Replacements in a nanobody against a PqqD family protein

The target was a PqqD family protein from Microcoleaceae, or possibly one domain of it: MPKFYIPKYVTTTILEDVIILMDLRKNTYYALKDSAVEFWQALEKYDSFDLAINEVSKSYNASKDVIKKDMENFVFSLLKAGLLDRRPTGI

The starting nanobody, numbered sequentially along its chain, was: QVQLQESGGGLVQAGGSLRLSCAASGNIFNIDRQGWYRQAPGKEREFVAGIEPDGSTNYADSVKGRFTISRDNAKNTVYLQMNSLKPEDTAVYYCAVLLRNPYSPKFLNVYWGQGTQVTVSS

This is the structural model for those sequences.
Amino acid sequence: MPKFYIPKYVTTTILEDVIILMDLRKNTYYALKDSAVEFWQALEKYDSFDLAINEVSKSYNASKDVIKKDMENFVFSLLKAGLLDRRPTGI
Amino acid sequence: QVQLQESGGGLVQAGGSLRLSCAASGNIFNIDRQGWYRQAPGKEREFVAGIEPDGSTNYADSVKGRFTISRDNAKNTVYLQMNSLKPEDTAVYYCAVLLRNPYSPKFLNVYWGQGTQVTVSS
């Protein structure tokens, strides 16, 4: 699985029950709520996508396949917005 | 796209009241949480009050019991009634909305208004 990185131009702030992300390049704000907060925190804490899925799966009564699909969709949205980056595997 | 217009700020003596308004226009179908934040000079922006799509409300401890958030869906307008104002309530007040992405509803765009000044004199 590719490794994901939070770009240095992205800052995070926890405001009550949401995480606010700011893209310093675009002066654009995003919010993460509900399970997306846990998804983001797992991506920050673990170096691999599979480890992040395993951690999130402990917190929910959903199947691991459902959690994996939700996290894949979440990561895709972050990549499209430039809030997450990936390192090429063949460096 | 959402456009936000705040109004209702001003100068008031301690103990007085103000009512802030935030009118939303544009693509309002996907509005999720709406709220008020404030920023005093030299301080970080802080949460004041929020209203969820289901109508439930939350308040910062410093304003609880004095401020009331409400929403008029017919006008697409959120209000902040501010009573028993104190000098420490002096700040620029910002309306904010969270917009849902239909494909990732937990990943939201945040839009801010331009801000309205509230000044409470002792």
């Amino acid at each position: 699985m590719p490794k994901f990185y939070i770009p240095k131009y992205v800052t995070t702030t926890i405001l009550e029950d949401v995480i606010i992300l700011m893209d310093l390049r675009k002066n654009t704000y995003y919010a993460l709520k509900d399970s997306a907060v846990e998804f983001w925190q797992a991506l920050e804490k673990y170096d691999s996508f599979d480890l992040a899925i395993n951690e999130v799966s402990k917190s929910y009564n959903a199947s691991k396949d459902v959690i994996k699909k939700d996290m894949e969709n979440f990561v895709f949205s972050l990549l499209k917005a430039g809030l997450l980056d990936r390192r090429p595997t063949g460096i | 796209q959402v456009q936000l217009q705040e109004s209702g700020g001003g100068l008031v003596q301690a103990g007085g009241s103000l009512r802030l308004s935030c009118a939303a226009s544009g693509n309002i179908f996907n509005i999720d949480r709406q709220g008020w934040y404030r920023q005093a000079p030299g301080k970080e922006r802080e949460f004041v009050a929020g209203i969820e799509p289901d109508g439930s409300t939350n308040y910062a401890d410093s304003v609880k019991g004095r401020f009331t958030i409400s929403r008029d869906n017919a006008k697409n307008t959120v209000y902040l009634q501010m009573n028993s104002l104190k000098p420490e309530d002096t700040a620029v007040y910002y309306c904010a909305v969270l917009l849902r992405n239909p494909y990732s509803p937990k990943f939201l765009n945040v839009y801010w208004g331009q801000g309205t000044q509230v000044t409470v004199s002792s």

All structures and effects here came from computation, and none was measured.

Mutant 1. We begin with D32G+N109L. In CDR1, D32 formed a salt bridge with target K33, while N109 in CDR3 lay against target Y30. The predicted effect was very unfavorable for binding. No reliable complex emerged. Glycine cannot pair with lysine, which may explain the loss, although either replacement could have been responsible.

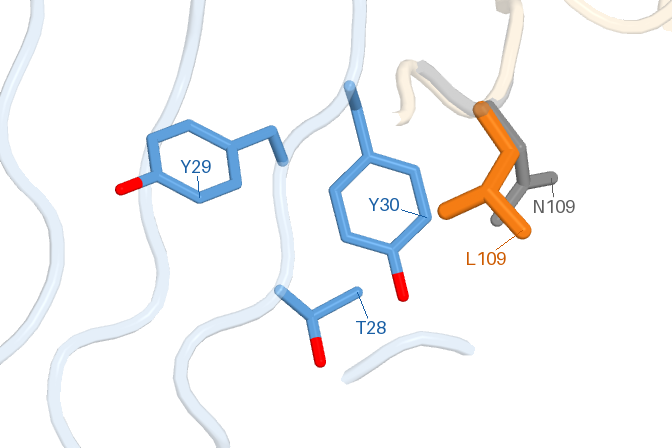
N109L beside target T28, Y29 and Y30, with the old side chain gray, the new one orange and target residues blue. Each close-up shows one of several predicted models, with close polar atoms joined by dashes; a bond that most other predictions lack is treated as absent in the text.

Mutant 2. Next came R33E+V110L. The binder's R33 paired with target D17 but sat near the like charge of target K33. V110 touched target Y29, Y30 and A31, making a backbone hydrogen bond to Y29. This variant probably bound about as strongly as the working design, by prediction, and was not kept. E33 switched to target K33, and L110 reached target I20 in place of A31. The binder's E52 lost its bridge to target K33, and L98 lost target A31, so gains and losses may have cancelled.

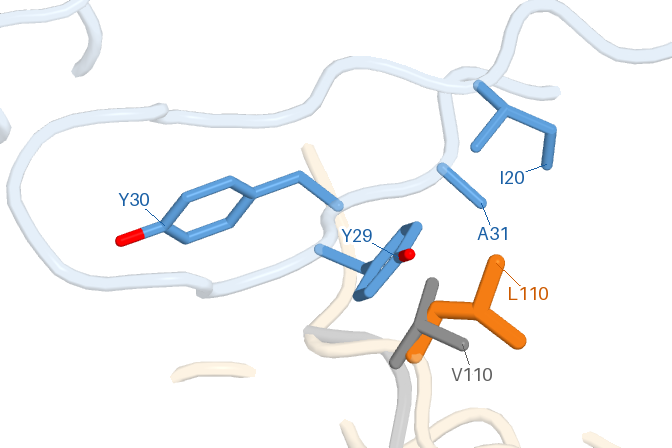
V110L with target I20, Y29, Y30 and A31.

Mutant 3. F107N+L108I changed two CDR3 neighbors. F107 nestled among target Y30, L32, S77, L78, A81 and L83, while L108 touched target A31 and K33 and hydrogen-bonded to the A31 backbone. The binder's predicted hold was much weaker, and its position became uncertain. A small, polar asparagine seems a poor filling for that largely hydrophobic pocket, though isoleucine may also have contributed.

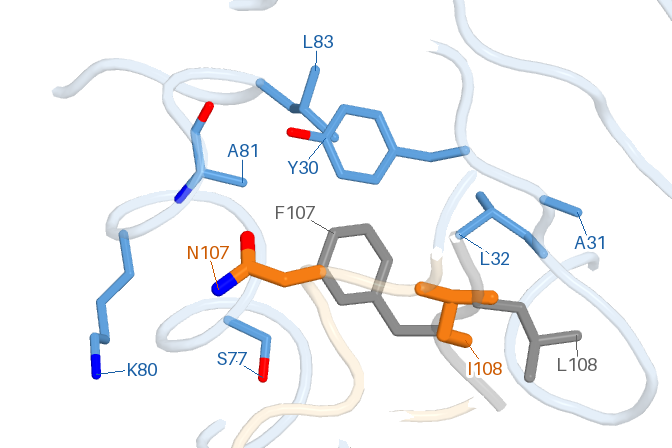
F107N+L108I, superimposed on the earlier pose, with target Y30, A31, L32, A81 and L83.

Mutant 4. F107K+V110F replaced the same pocket residue and the valine on target Y29, Y30 and A31. The models suggested that this variant might well bind far less tightly than the working design. They offered no trustworthy arrangement. Burying lysine's charge would be costly, and phenylalanine may have crowded the target's strand.

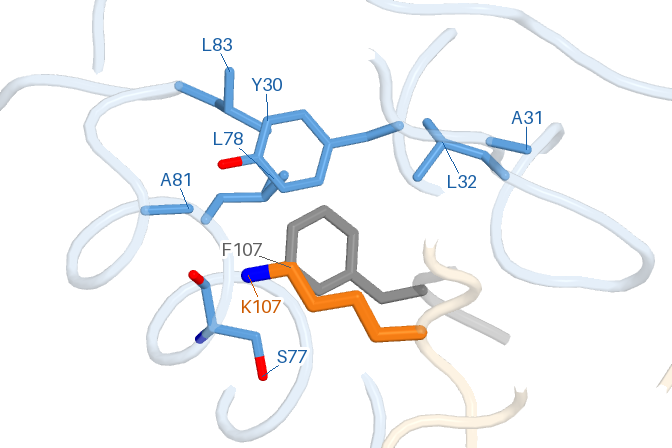
F107K, overlaid on the earlier pose, among target Y30, L32, S77, L78, A81 and L83.

Mutant 5. D32Y+R33E altered both CDR1 salt bridges, those to target K33 and D17. If tested, it was expected to come out far behind the working design. The binder could not be placed with confidence. Since R33E had been tolerated in mutant 2, suspicion fell on losing the aspartate, or on losing both original pairings together.

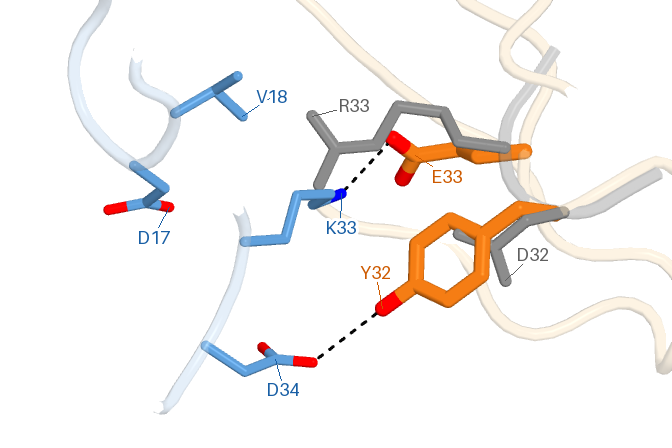
D32Y+R33E near target D17, V18, K33 and D34.

Mutant 6. D32R+L108Q changed two residues that met target K33, one through charge and one through packing. The binder bearing them was predicted to engage the target much less tightly than the working design did. No dependable pose was found. Arginine would plausibly repel the lysine, and glutamine would offer a less oily surface to target A31.

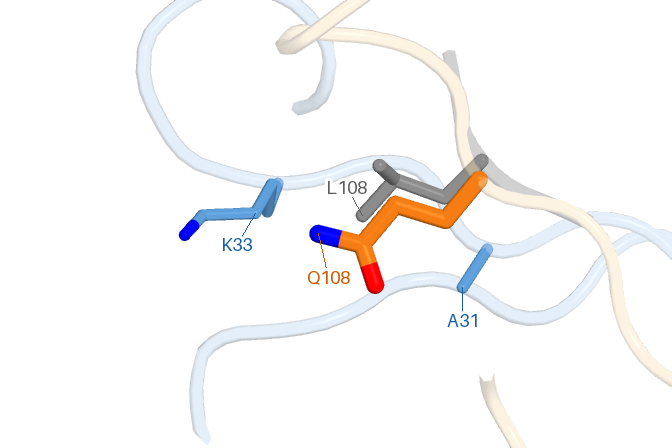
L108Q beside target A31 and K33.

Mutant 7. Now consider L98Q+K106R, both in CDR3. L98 rested on target A31, and K106 only grazed target A31, L32, K33, S35 and A36. The computed effect on binding was strongly unfavorable. The complex was left unresolved. Arginine preserved the charge, so its broader tip or the polarity of glutamine may have been the trouble.

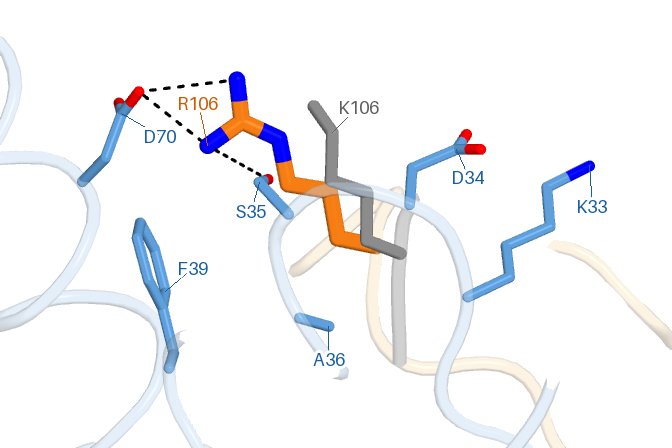
K106R with target K33, S35, A36, F39 and D70.

Mutant 8. R33S+N109S put serines where the binder had paired with target D17 and leaned on target Y30. According to the prediction, this variant probably bound much less strongly. It had no convincing docked structure. Serine is short and uncharged, so it likely supplied neither a salt bridge nor much cover for the tyrosine.

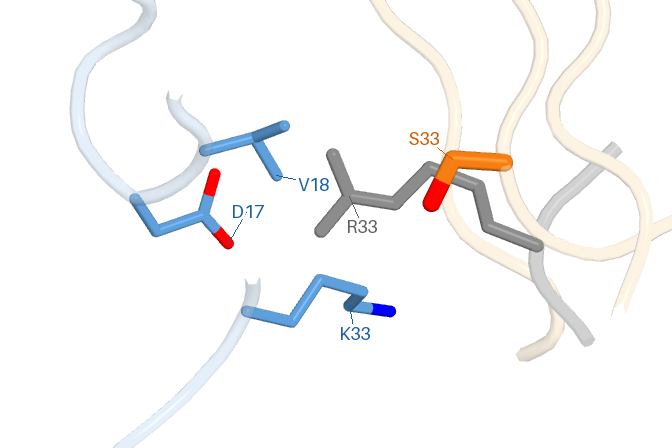
R33S near target D17, V18 and K33.

Mutant 9. L98W+K106H returned to the leucine on target A31 and the lysine skimming target S35 and A36. The modelled hold on the target was weaker. The pose was uncertain, leaving the cause open, but rigid rings may have fitted poorly where more flexible chains had been.

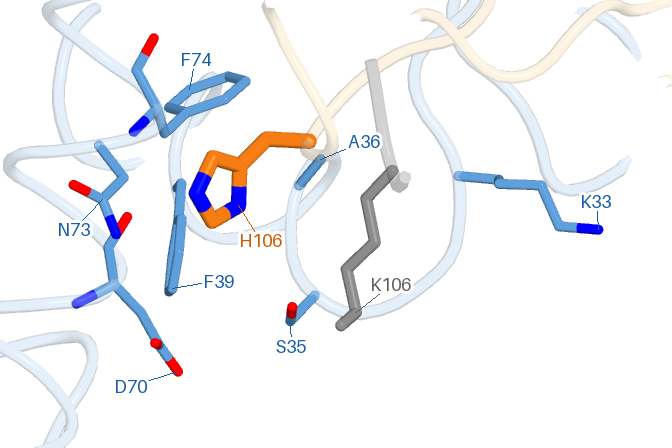
K106H, placed on the earlier pose, with target S35, A36, F39, D70 and F74.

Mutant 10. N109Y+V110L enlarged two residues lying along target Y29, Y30 and A31. By prediction, the variant might well bind more tightly, and it became the working design. Y109 packed against target Y30, while L110 reached target I20 and preserved the backbone bond to Y29. An aromatic partner for Y30 and a longer hydrophobic reach both made sense. V110L had also appeared in the neutral mutant 2, but with R33E, so the credit could not be divided.

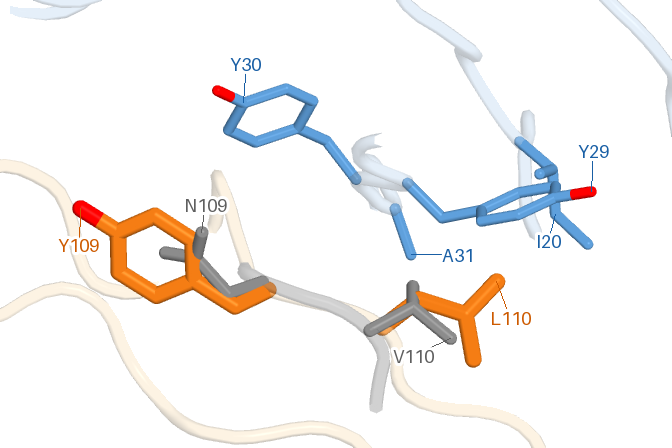
N109Y+V110L against target I20, Y29, Y30 and A31.

Mutant 11. L98H+Y103W changed the contact with target A31 and a CDR3 tyrosine that just brushed target S77. In a test, it would be expected to fall well behind the working design. No clear binding mode remained. This was another setback involving L98, hinting that its small nonpolar contact mattered, although tryptophan's bulk was an alternative explanation.

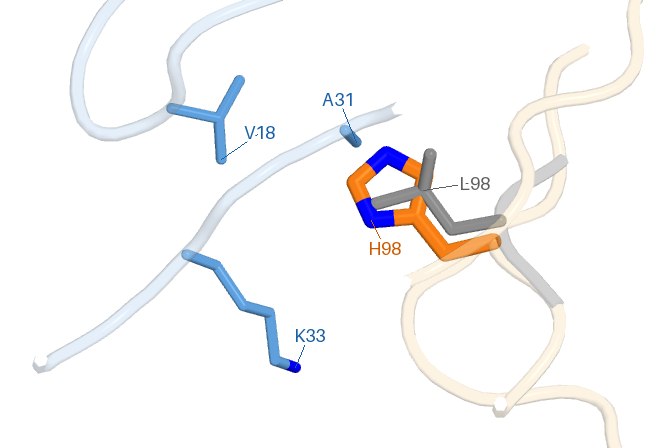
L98H with target V18, A31 and K33.

Mutant 12. R33K+L110Y replaced the arginine paired with target D17 and the leucine on target I20, Y29 and Y30. This binder engaged the target far less tightly than the working design in the calculations. Its placement was unreliable. Lysine kept the charge but perhaps not arginine's hydrogen-bonding geometry, and tyrosine may have suited the strand less well than leucine.

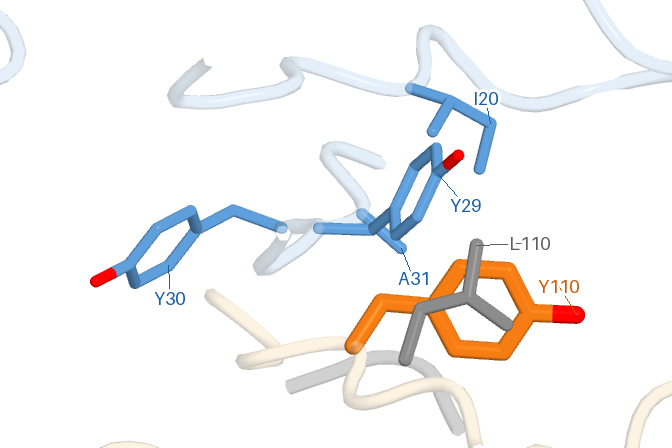
L110Y beside target I20, Y29, Y30 and A31.

Mutant 13. P105S+F107L combined a CDR3 proline that had no lasting target contact with the phenylalanine then touching target Y30, L32, L78, A81 and L83. The predicted effect was favorable for binding, and both replacements were carried forward. L107 met target Y30, S77, L78 and L83. S105 made no persistent contact, but the binder's K106 now packed on target A36 and F74. Perhaps removing proline and shrinking the pocket residue let the loop settle differently.

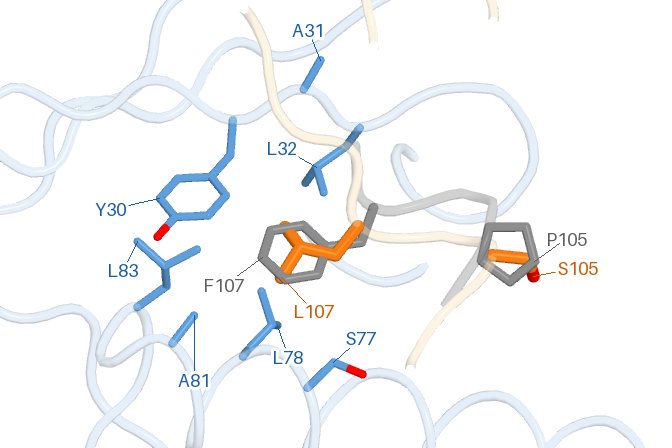
P105S+F107L near target Y30, L32, S77, L78, A81 and L83.

Mutant 14. I28L+R33E changed a CDR1 isoleucine with no regular target contact and the arginine bridging to target D17. The variant probably bound far less strongly, as modelled. L28 stayed out of the interface, E33 paired with target K33, and the binder's framework F47 lost target E16. Giving up D17 may have loosened that edge, but these contacts did not fully explain the contrast with mutant 2.

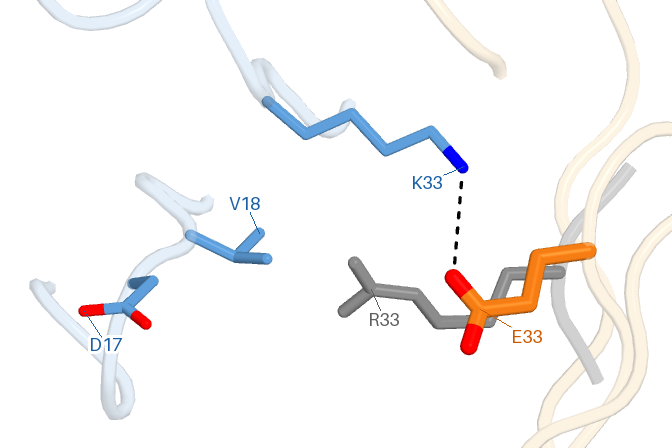
R33E with target D17, V18 and K33.

Mutant 15. L108F+L110Y put rings in place of the leucines on target A31 and K33 and on target I20, Y29 and Y30. The binder's computed hold was weaker. Yet both new residues kept the same partners and backbone bonds. The contacts therefore gave no explanation, and a poorer fit of the rings was only a guess.

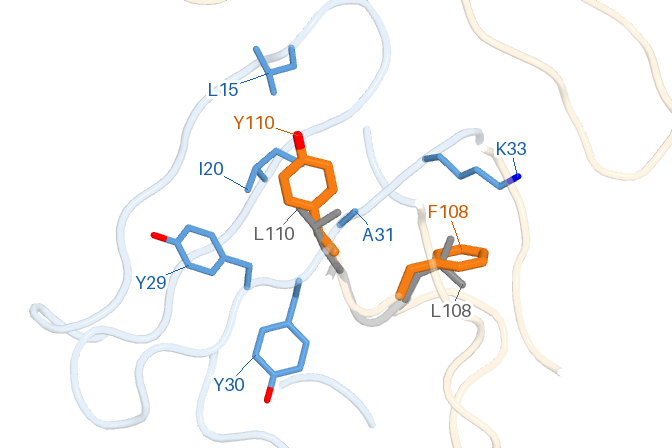
L108F+L110Y along target L15, I20, Y29, Y30, A31 and K33.

Mutant 16. L107Y+Y109F changed the leucine on target Y30, S77, L78 and L83 and the tyrosine on target Y30. The prediction was that it might well bind about as tightly as the working design, which was retained. Y107 touched target Y30, S77 and A81, and F109 stayed on Y30. The binder's K106 traded target S35, A36 and F39 for N73 and S77, while L98 gained target K33. This looked like an even exchange, and suggested that the hydroxyl at 109 was dispensable.

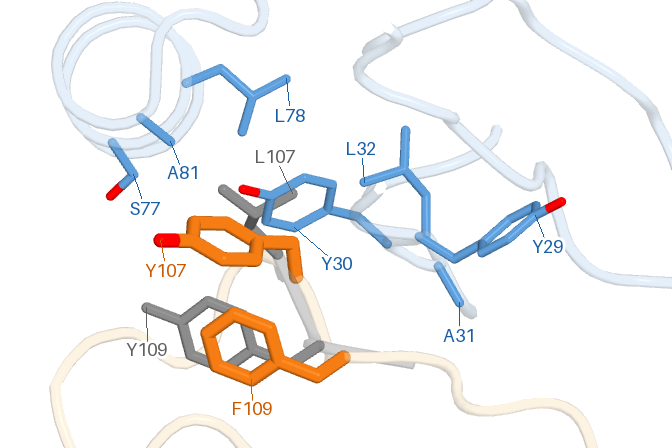
L107Y+Y109F with target Y29, Y30, L32, S77, L78 and A81.

Mutant 17. R33N+L98T shortened the residues contacting target D17 and A31. Put to a test, it was expected to finish far behind the working design. N33 and T98 scarcely reached target K33 and A31, respectively, and the binder's E52 lost its bridge to target K33. The shorter chains apparently left this patch short of both charge pairing and packing.

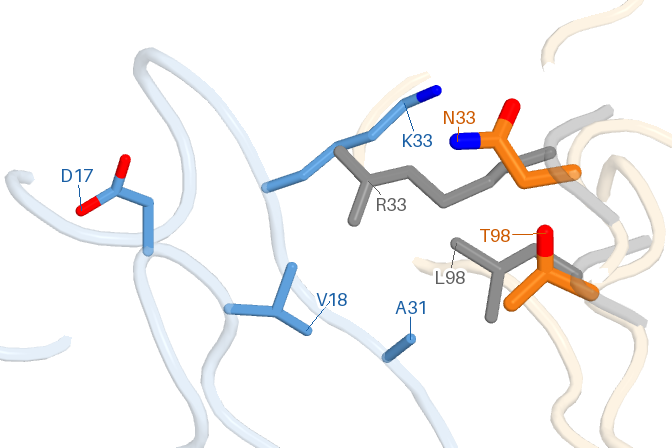
R33N+L98T near target D17, V18, A31 and K33.

Mutant 18. N58R+N101V replaced asparagines in CDR2 and CDR3, neither in consistent contact with the target. The binder bearing them was predicted to engage the target more tightly, and it became the working design. R58 formed a salt bridge with target D17, whereas V101 made no lasting contact. Elsewhere, Y103 packed on target S77 and K80, K106 paired with target D70, and L107 lost target L78. The added charge pairs were a plausible reason, though valine may have helped by reshaping the loop.

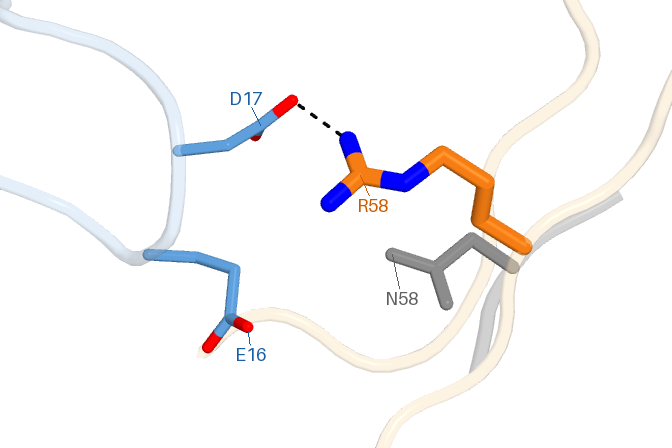
N58R beside target E16 and D17.

That mutant was the best overall, carrying N58R+N101V+P105S+F107L+N109Y+V110L. It had a confidently modelled interface and was predicted to bind far better than the starting nanobody.

Its sequence was: QVQLQESGGGLVQAGGSLRLSCAASGNIFNIDRQGWYRQAPGKEREFVAGIEPDGSTRYADSVKGRFTISRDNAKNTVYLQMNSLKPEDTAVYYCAVLLRVPYSSKLLYLYWGQGTQVTVSS

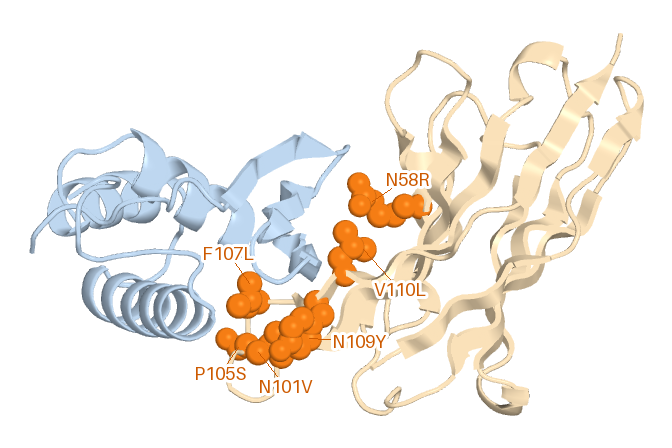
The whole final complex, with the target pale blue, the binder pale orange and the side chains that differ from the start as orange spheres.

So what did this target want? Replacements always came in pairs, so individual preferences remain inferences. The predictions favored a CDR3 running along the target's Y29 to A31 strand, with backbone hydrogen bonds from binder positions 108 and 110. Leucine suited both, and an aromatic ring at 109 suited target Y30. Position 107 needed substantial nonpolar surface, with leucine, phenylalanine and tyrosine all accommodated. L98 covered target A31, and framework Y37, F47 and W112 rested on target L15, E16 and Y29.

Around that core, the predictions favored complementary charges: binder D32 and E52 for target K33, binder R33 and R58 for target D17, and binder K106 for target D70. Y103 and S104 added contacts at target S77. They argued against asparagine or lysine at 107, aromatic rings at 108 or 110, and replacing D32, L98 or K106. Changing R33 was at best neutral, so the models favored keeping it and giving target D17 a second positive partner.